# Substitutions in a nanobody against bacterial thioredoxin

The target is bacterial thioredoxin: MGAVAELTGASFEQDVLKSEVPVLVDFWAPWCGPCRHIAPVVEELALENGESVKVAKVNIDDHPGIAESYGISSIPTLMVFKAGDVVERLVGVQPKQRMQEVLDAAKG

The starting nanobody, numbered sequentially like the target, is: QVQLQESGGGLVEAGGSLRLSCLGSGLIISRSDTGWFRQAPGKEREFVASITAADGSTNYADSVKGRFTISRDNAKNTVYLQMSSLKPEDTAVYYCAGLHDGTRLVWGQGTQVTVSS

The two are predicted to dock like this:
């Protein structure tokens, strides 16, 4: 449980924008080495936070429209959504503790 | 200025070969994950091939495996795409992309490849 869901255009609206809990979204691409480097950490966050948050990812090569809508010009980029709004944006590789801090703030 | 410049596109007969080049300026190829992408008219951009900065490992889309080879020449700050056994469906604008400083997306302007029957 807590697996990182891979989003599409339709599932982005339902699983992120209409979510009842905060959502951490990982904007990534398969050819991006740093994106692959943080992927296990993002998976750990998904498992450790249980149902209090959702954790998902968007492959920007497959969904350039979503990436453009949120101004993604660097990867990896993590965004925290709450009630349909972006409340945090972390660009580049970040420590796990920093990712957890922004999730905790969004829960409260 | 950080730039990627593609070259080497053109018209080629089916079954032929072509080598594309992607020259980095302000972006260091040996330190940047890079890849080739393509976009045919009316279609979404698709992944073609990538090469990882750290260990030089490569990956390919299924549609090009065995026909295309990505490589780099760090001394020339250049990434290449060697295309062989070209097919009309390979016709597209080919783009190179790279991660400047490991995170910032940089795209070239593209080079047209047209494969005639």
């Amino acid at each position: 449980m807590g697996a990182v869901a891979e989003l599409t255009g339709a599932s982005f609206e339902q699983d992120v924008l209409k979510s009842e809990v905060p959502v951490l979204v990982d904007f990534w691409a398969p050819w991006c080495g740093p994106c692959r480097h943080i992927a296990p950490v993002v998976e750990e966050l998904a498992l450790e936070n249980g149902e209090s948050v959702k954790v998902a990812k968007v492959n920007i090569d497959d969904h350039p429209g979503i990436a453009e809508s949120y101004g993604i010009s660097s990867i990896p980029t993590l965004m925290v959504f709450k009630a349909g709004d972006v409340v945090e944006r972390l660009v580049g590789v970040q420590p796990k503790q920093r990712m957890q801090e922004v999730l905790d703030a969004a829960k409260g | 200025q950080v730039q990627l410049q593609e070259s080497g596109g053109g018209l080629v007969e089916a079954g032929g070969s072509l080598r594309l080049s992607c020259l980095g300026s302000g972006l260091i190829i040996s330190r940047s994950d890079t890849g080739w992408f393509r976009q045919a008219p009316g279609k979404e951009r698709e992944f073609v091939a990538s090469i990882t900065a750290a260990d030089g490992s490569t990956n390919y889309a299924d549609s090009v495996k065995g026909r295309f080879t990505i490589s780099r020449d760090n001394a020339k700050n250049t990434v290449y795409l060697q295309m062989s056994s070209l097919k009309p469906e390979d016709t597209a604008v080919y783009y190179c992309a790279g991660l400047h400083d490991g995170t910032r997306l940089v795209w070239g302007q593209g080079t047209q490849v047209t494969v005639s029957s």

All structures and changes in binding described here come from computation, not measurement.

## Design 1: His100Asp

The binder's His100, in CDR3, makes no steady contact with the target. Given aspartate here, the model expects essentially unaltered binding. Asp100 also lacks a partner, which may explain the indifference, although the binder's Thr103 now packs against target Ile75. The starting design remains the parent sequence.

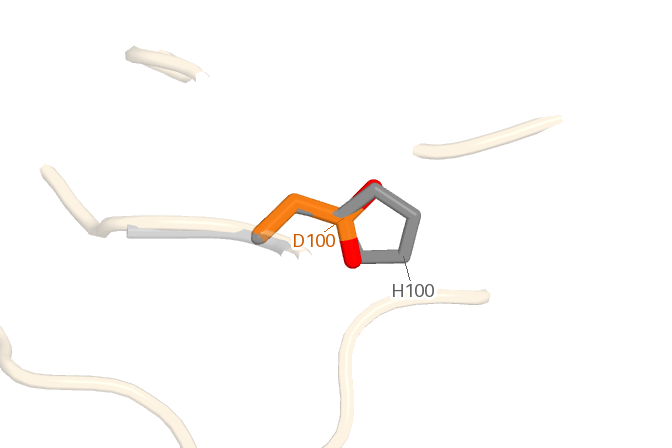
His100Asp, with no target residue near enough to draw; close-ups show old side chains in gray, new ones in orange and target residues in blue. Throughout, dashed lines are the polar contacts of just the one model drawn; some don't hold up in repeat predictions, and the text doesn't count them.

## Design 2: Thr52Pro

Thr52, in the binder's CDR2, only grazes target Arg36. With proline in its place, the nanobody is predicted to bind more readily. Pro52 makes no steady contact, so the interface does not explain the gain; its ring may stiffen the loop in a useful shape. The substitution joins the parent sequence.

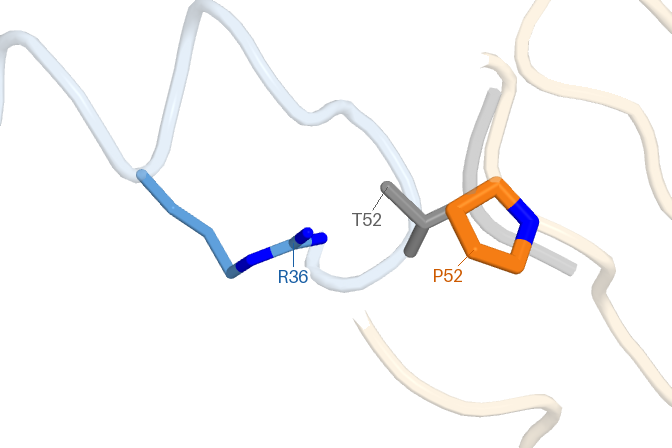
Thr52Pro beside target Arg36.

## Design 3: Asp33Ile, Ala97Leu, Gly98Ala, Leu105Thr

All four binder residues meet target Trp31, Gly98 only lightly. Asp33 also hydrogen-bonds to the backbone of target Gly33, while Leu105 packs against target Ser73 and Ile75 and forms a backbone hydrogen bond with Ser73.

Predicted binding suffers greatly, and no reliable pose emerges. Crowding around the tryptophan and the loss of aspartate's hydrogen bond are plausible but inseparable causes. The parent sequence stands.

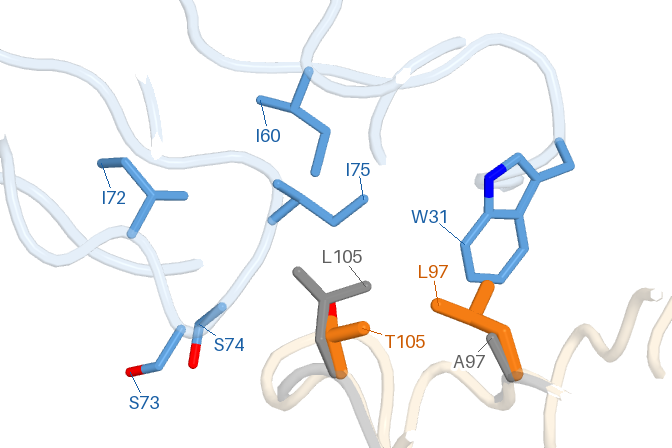
Leu105Thr and Ala97Leu laid onto the earlier pose, near target Trp31, Ile60 and Ile72 through Ile75.

## Design 4: Gly35Ala

The binder's Gly35, in CDR1, has no steady target contact. The model classes alanine here as affinity-enhancing. Ala35 packs against target Trp31, suggesting that its methyl group fills a small gap beside the indole ring. This design becomes the parent sequence.

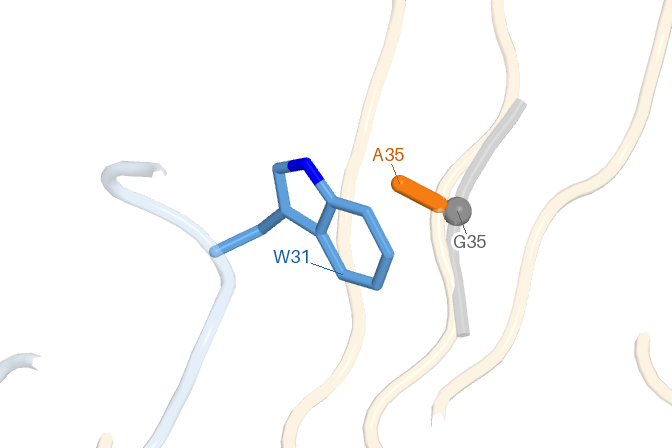
Gly35Ala beside target Trp31.

## Design 5: Asp33Trp, Ser50Leu, Gly98Tyr, Leu99Trp

The binder's Ser50 packs against target Trp31, and Gly98 brushes it. Asp33 and Leu99 both touch target Trp31 and Cys32, with Asp33 bonding to target Gly33 and Leu99 reaching target Ile75.

Affinity is estimated to be far below that of the parent sequence, which is retained. The model cannot place the variant confidently. Every replacement is larger, so together they probably overfill the space around Trp31.

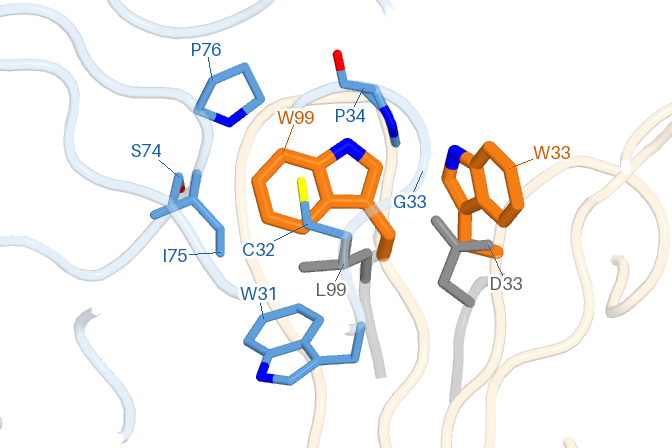
Leu99Trp and Asp33Trp near target Trp31 through Pro34 and Ser74 through Pro76.

## Design 6: Asp55Ala, Gly98Ser, Thr103Ile, Arg104Lys

In the binder, Asp55 has no steady contact, Gly98 brushes target Trp31, and Arg104 skims target Ser73 and Ser74. Thr103 hydrogen-bonds to the backbone of target Ile75 through both its backbone and its side chain.

Given these substitutions, the model expects little change in binding. Ile103 keeps the backbone bond and packs against target Pro34, Ser74, Ile75 and Gly92; the other positions behave as before. The new packing may merely offset the lost hydroxyl bond. None is carried forward.

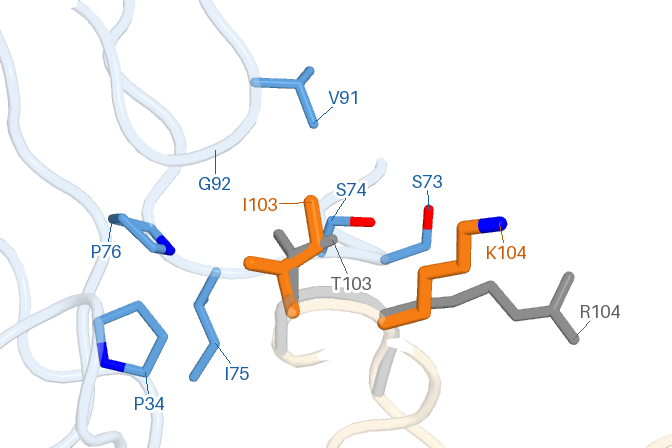
Thr103Ile and Arg104Lys near target Pro34, Ser73 through Pro76, Val91 and Gly92.

## Design 7: His100Asp

The binder's His100 still lacks a steady contact in the parent sequence, which now contains Pro52 and Ala35. Carrying aspartate, the nanobody is predicted to bind much as before. Asp100 again finds no partner, and the binder's Thr103 trades a hydrogen bond to target Ile75 for packing against it, apparently an even exchange. Histidine stays.

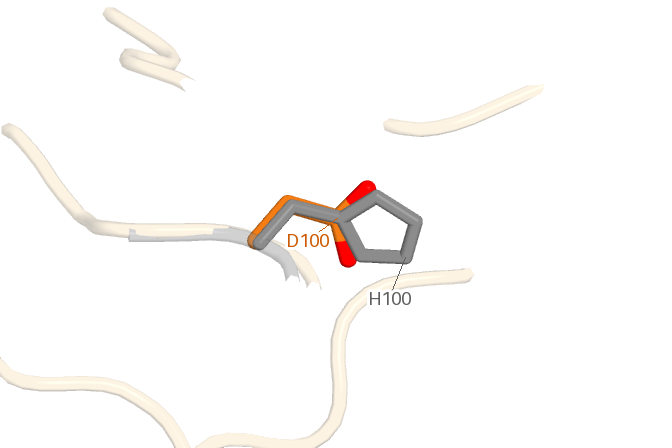
His100Asp, with no target residue close enough to be shown.

## Design 8: Arg104Leu

The binder's Arg104 lies lightly against target Ser73 and Ser74. With leucine here, modelled binding suffers severely. Leu104 packs against Ser73, so the contacts do not explain the loss. This site beside two serines may prefer a polar, positively charged residue, consistent with the tolerance of lysine in design 6. Arginine stays.

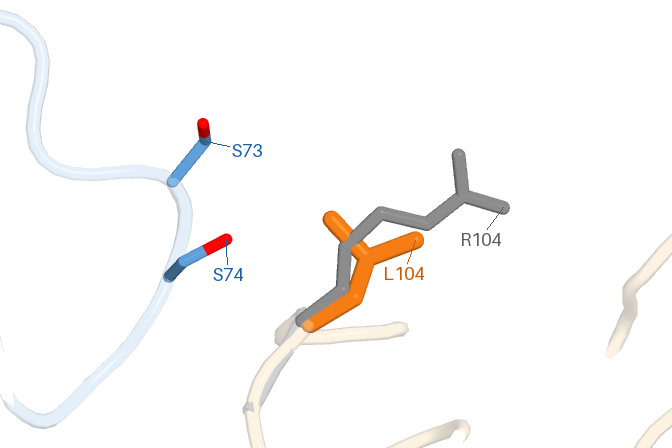
Arg104Leu beside target Ser73 and Ser74.

## Design 9: Leu105Asn

The binder's Leu105 packs against target Trp31, Ser73 and Ile75, and its backbone bonds to Ser73. Asparagine is predicted to be strongly affinity-reducing, and no dependable pose is found. Although similar to leucine in size, its polar amide probably suits the hydrophobic surface of Trp31 and Ile75 poorly. Leucine is kept.

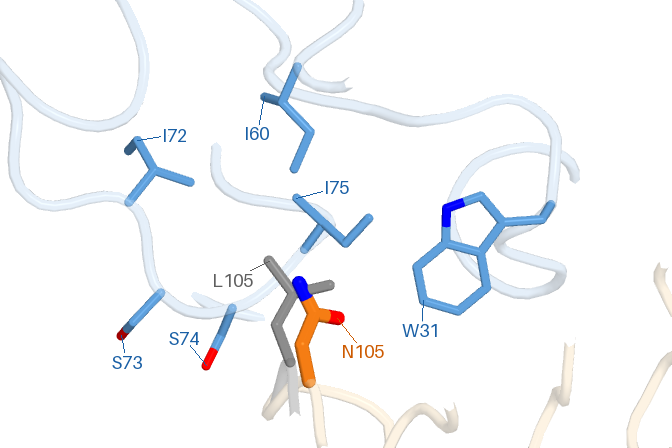
Leu105Asn near target Trp31, Ile60 and Ile72 through Ile75.

## Design 10: Leu105Arg

Arginine now replaces the same leucine, between target Trp31 and Ile75. The variant's affinity is estimated to be much lower than that of the parent sequence.

Arg105 keeps the backbone bond, packs against target Trp31, Ile60 and Ile75, and forms a salt bridge with target Asp61. However, the binder's Thr103 loses a hydrogen bond to Ile75. The salt bridge may not repay the cost of fitting a long, charged group here. The substitution is dropped.

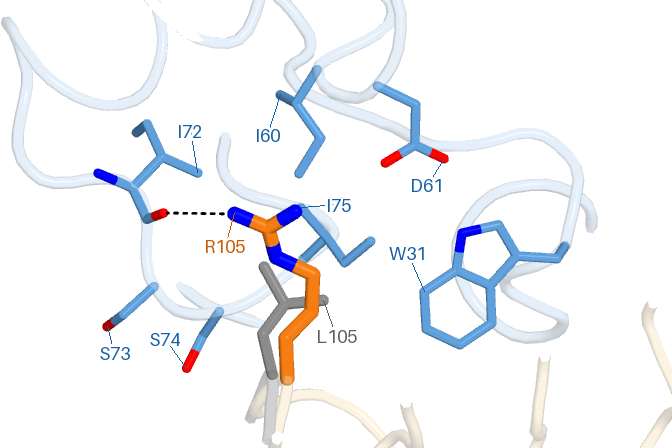
Leu105Arg near target Trp31, Ile60, Asp61 and Ile72 through Ile75.

## Design 11: Asp33Ser, Thr34Ser, Asp55Val, Leu105Tyr

The binder's Asp33 and Leu105 both pack against target Trp31 and bond to the target backbone, at Gly33 and Ser73 respectively. Thr34 grazes Trp31, and Asp55 has no steady partner.

Given this set, the model expects sharply diminished binding and offers no trustworthy pose. Losing Leu105 is a likely contributor, though the substitutions are not separated. The parent sequence is unchanged.

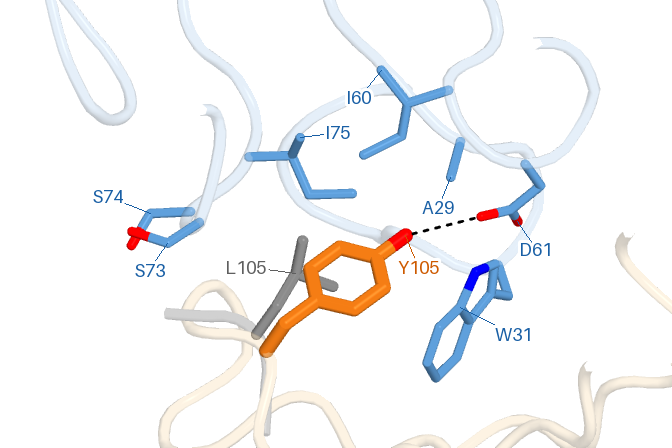
Leu105Tyr near target Ala29, Trp31, Ile60, Asp61 and Ser73 through Ile75.

## Design 12: Thr34Lys

The binder's Thr34 makes only slight contact with target Trp31. With lysine, the nanobody is predicted to bind far less readily. Lys34 still grazes Trp31, while the binder's Thr103 loses a hydrogen bond to target Ile75. Design 7 loses that bond without penalty, so the contacts leave this result unexplained. Threonine stays.

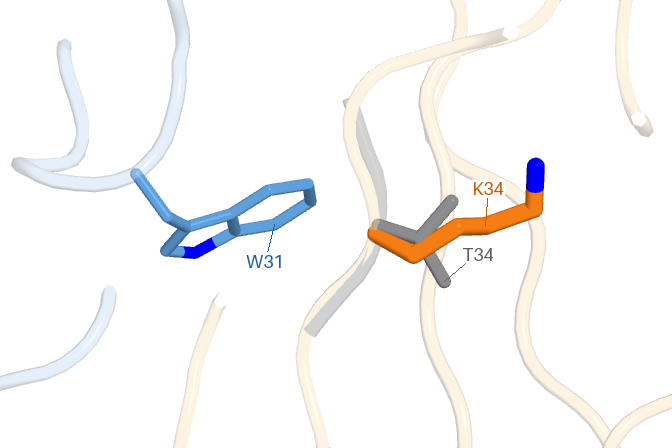
Thr34Lys beside target Trp31.

## Design 13: Asp33Tyr, Asp55Gln, Gly98Leu, Leu105Val

Again, the binder's Asp33 and Leu105 grip target Trp31 and the nearby backbone, Gly98 brushes Trp31, and Asp55 has no steady contact. Predicted binding suffers.

The nanobody adopts a different pose. Tyr33 packs against target Glu44 and Glu48, hydrogen-bonding to the latter, while Val105 touches target Gly2 and Leu47 and bonds to the backbone of target Met1. Gln55 and Leu98 find no partners. The move suggests that the original fit is disrupted, and the parent sequence stands.

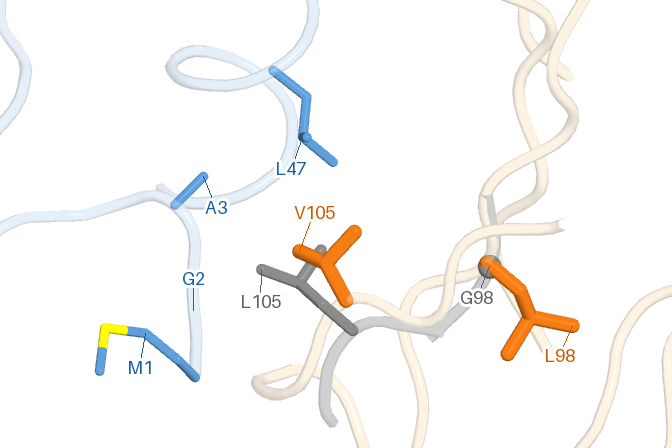
Leu105Val and Gly98Leu near target Met1, Gly2, Ala3 and Leu47, with the old binder laid onto the new pose.

## Design 14: Asp33Asn, Gly102Val, Arg104Lys, Leu105Ile

Alongside the binder's closely packed Asp33 and Leu105, Gly102 lightly touches target Pro34 and Ile75, and Arg104 skims target Ser73 and Ser74. The model classes the combination as strongly affinity-reducing.

Asn33 loses the bond to target Gly33, and neither it nor Ile105 packs against target Trp31. Val102 and Thr103 gain packing on Pro34, though Thr103 loses a bond to Ile75. Even conservative substitutions seem able to loosen the hold on Trp31. None is kept.

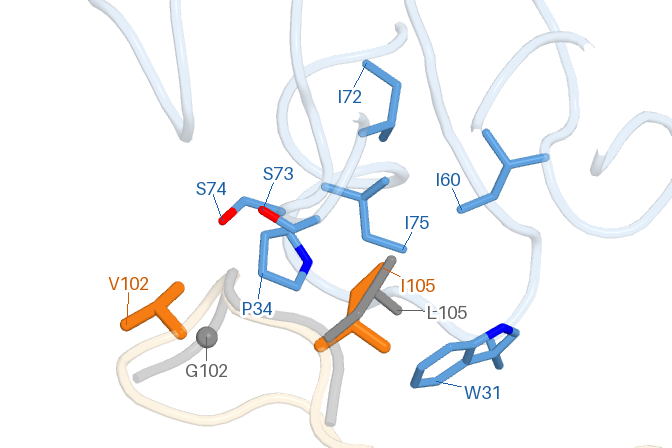
Leu105Ile and Gly102Val near target Trp31, Pro34, Ile60 and Ile72 through Ile75.

## Design 15: Leu99Ile, His100Asp, Gly102Gln, Thr103Tyr

In the binder's CDR3, Leu99 packs against target Trp31, Cys32 and Ile75, and His100 has no steady contact. Gly102 grazes target Pro34 and Ile75, while Thr103 hydrogen-bonds to Ile75. The variant's affinity is estimated to exceed that of the parent sequence.

Ile99 preserves leucine's contacts, and Asp100 and Gln102 make no steady ones. Tyr103 keeps the backbone bond and packs against target Pro34, Gly92 and Val93, although the binder's Leu105 loses its packing on target Ser73 and Ile75. The aromatic ring may suit this nonpolar patch, but its contribution is not isolated. All four substitutions are carried forward.

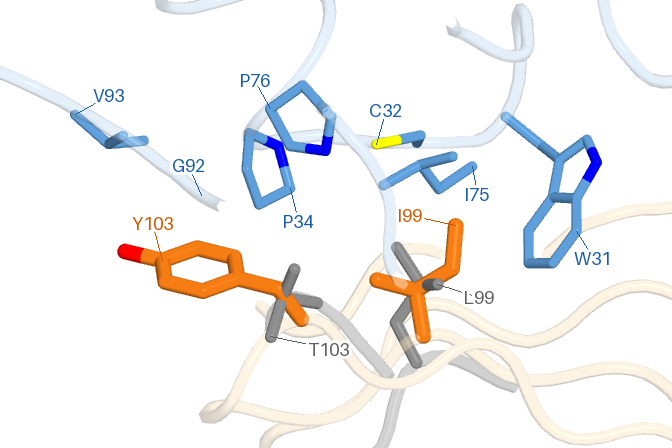
Thr103Tyr and Leu99Ile near target Trp31, Cys32, Pro34, Ile75, Pro76, Gly92 and Val93.

## Design 16: Leu105Phe

The binder's Leu105 now packs only against target Trp31, retaining its backbone bond to target Ser73. Given phenylalanine, the model expects greatly diminished binding. Phe105 keeps both interactions and adds target Ile60 and Ile75, so lost contacts are not the cause. The site probably selects for leucine's shape as well as its hydrophobicity. Leucine stays.

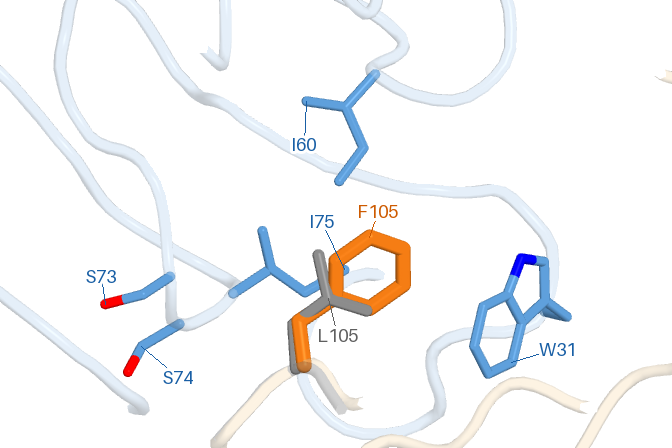
Leu105Phe near target Trp31, Ile60 and Ser73 through Ile75.

## Design 17: Ser50Thr, Tyr103Asn, Arg104Asp, Leu105Phe

The binder's Ser50 grazes target Trp31, which Leu105 packs against. Tyr103 covers target Pro34, Gly92 and Val93, and Arg104 skims target Ser73 and Ser74.

So altered, the nanobody is predicted to bind much less readily, with no convincing pose. Phe105 is already costly alone; removing the tyrosine ring and reversing the charge at 104 may add to the loss. The parent sequence is retained.

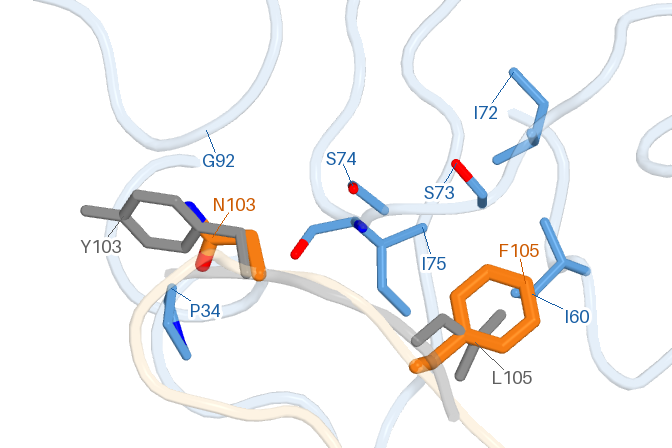
Tyr103Asn and Leu105Phe near target Pro34, Ile60, Ile72 through Ile75 and Gly92.

## Design 18: Ala35Trp

The binder's Ala35 packs against target Trp31. With tryptophan here, predicted binding falls steeply, and the model cannot settle on a pose. A gap that accepts a methyl group probably has no room for an indole. Alanine stays.

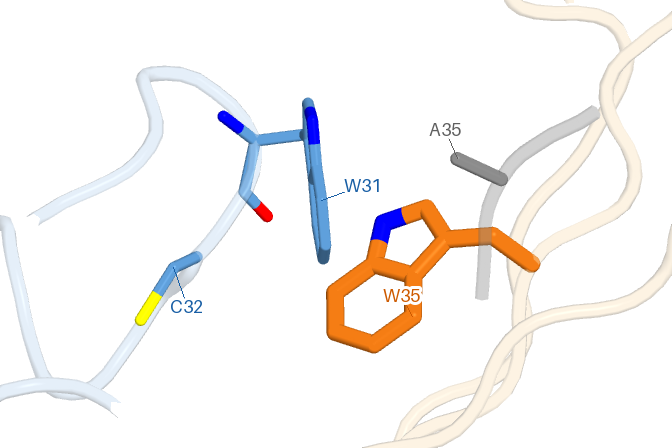
Ala35Trp beside target Trp31 and Cys32.

## The resulting nanobody

Design 15 is the best overall, with a confidently modelled interface and predicted binding far better than at the start. It carries Gly35Ala, Thr52Pro, Leu99Ile, His100Asp, Gly102Gln and Thr103Tyr.

Its sequence is: QVQLQESGGGLVEAGGSLRLSCLGSGLIISRSDTAWFRQAPGKEREFVASIPAADGSTNYADSVKGRFTISRDNAKNTVYLQMSSLKPEDTAVYYCAGIDDQYRLVWGQGTQVTVSS

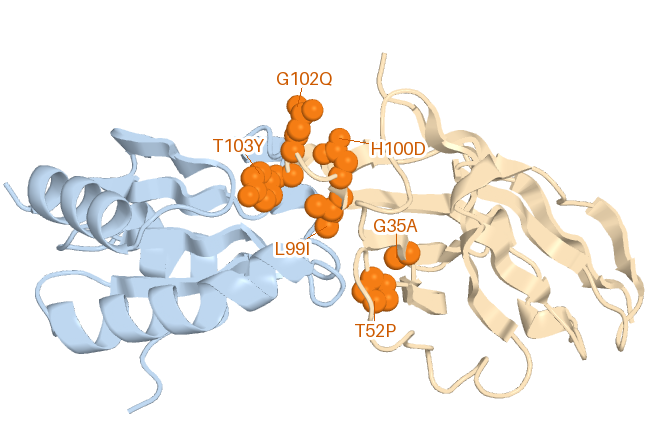
The final complex, with the target pale blue, the binder pale orange and side chains that differ from the start as orange spheres.

## What thioredoxin asks of a binder

The predictions favor a close fit around target Trp31, supplied by the binder's Asp33, Ala35, Phe37, Ala97, Ile99 and Leu105. Position 35 suits a small methyl group, 99 a branched hydrophobic residue, and 105 leucine specifically. Aspartate at 33 also bonds to target Gly33, although it is never replaced alone.

Backbone hydrogen bonds join binder positions 103 and 105 to target Ile75 and Ser73. Tyrosine at 103, covering target Pro34, Gly92 and Val93, belongs to the best combination. Despite sparse contacts, the model also favors binder Pro52, Thr34 and Arg104, while position 100 accepts histidine or aspartate.

The predictions argue against crowding Trp31, placing lysine at 34 or leucine at 104, and making 105 polar, charged or aromatic. Extra contacts, even a salt bridge, do not by themselves improve predicted binding.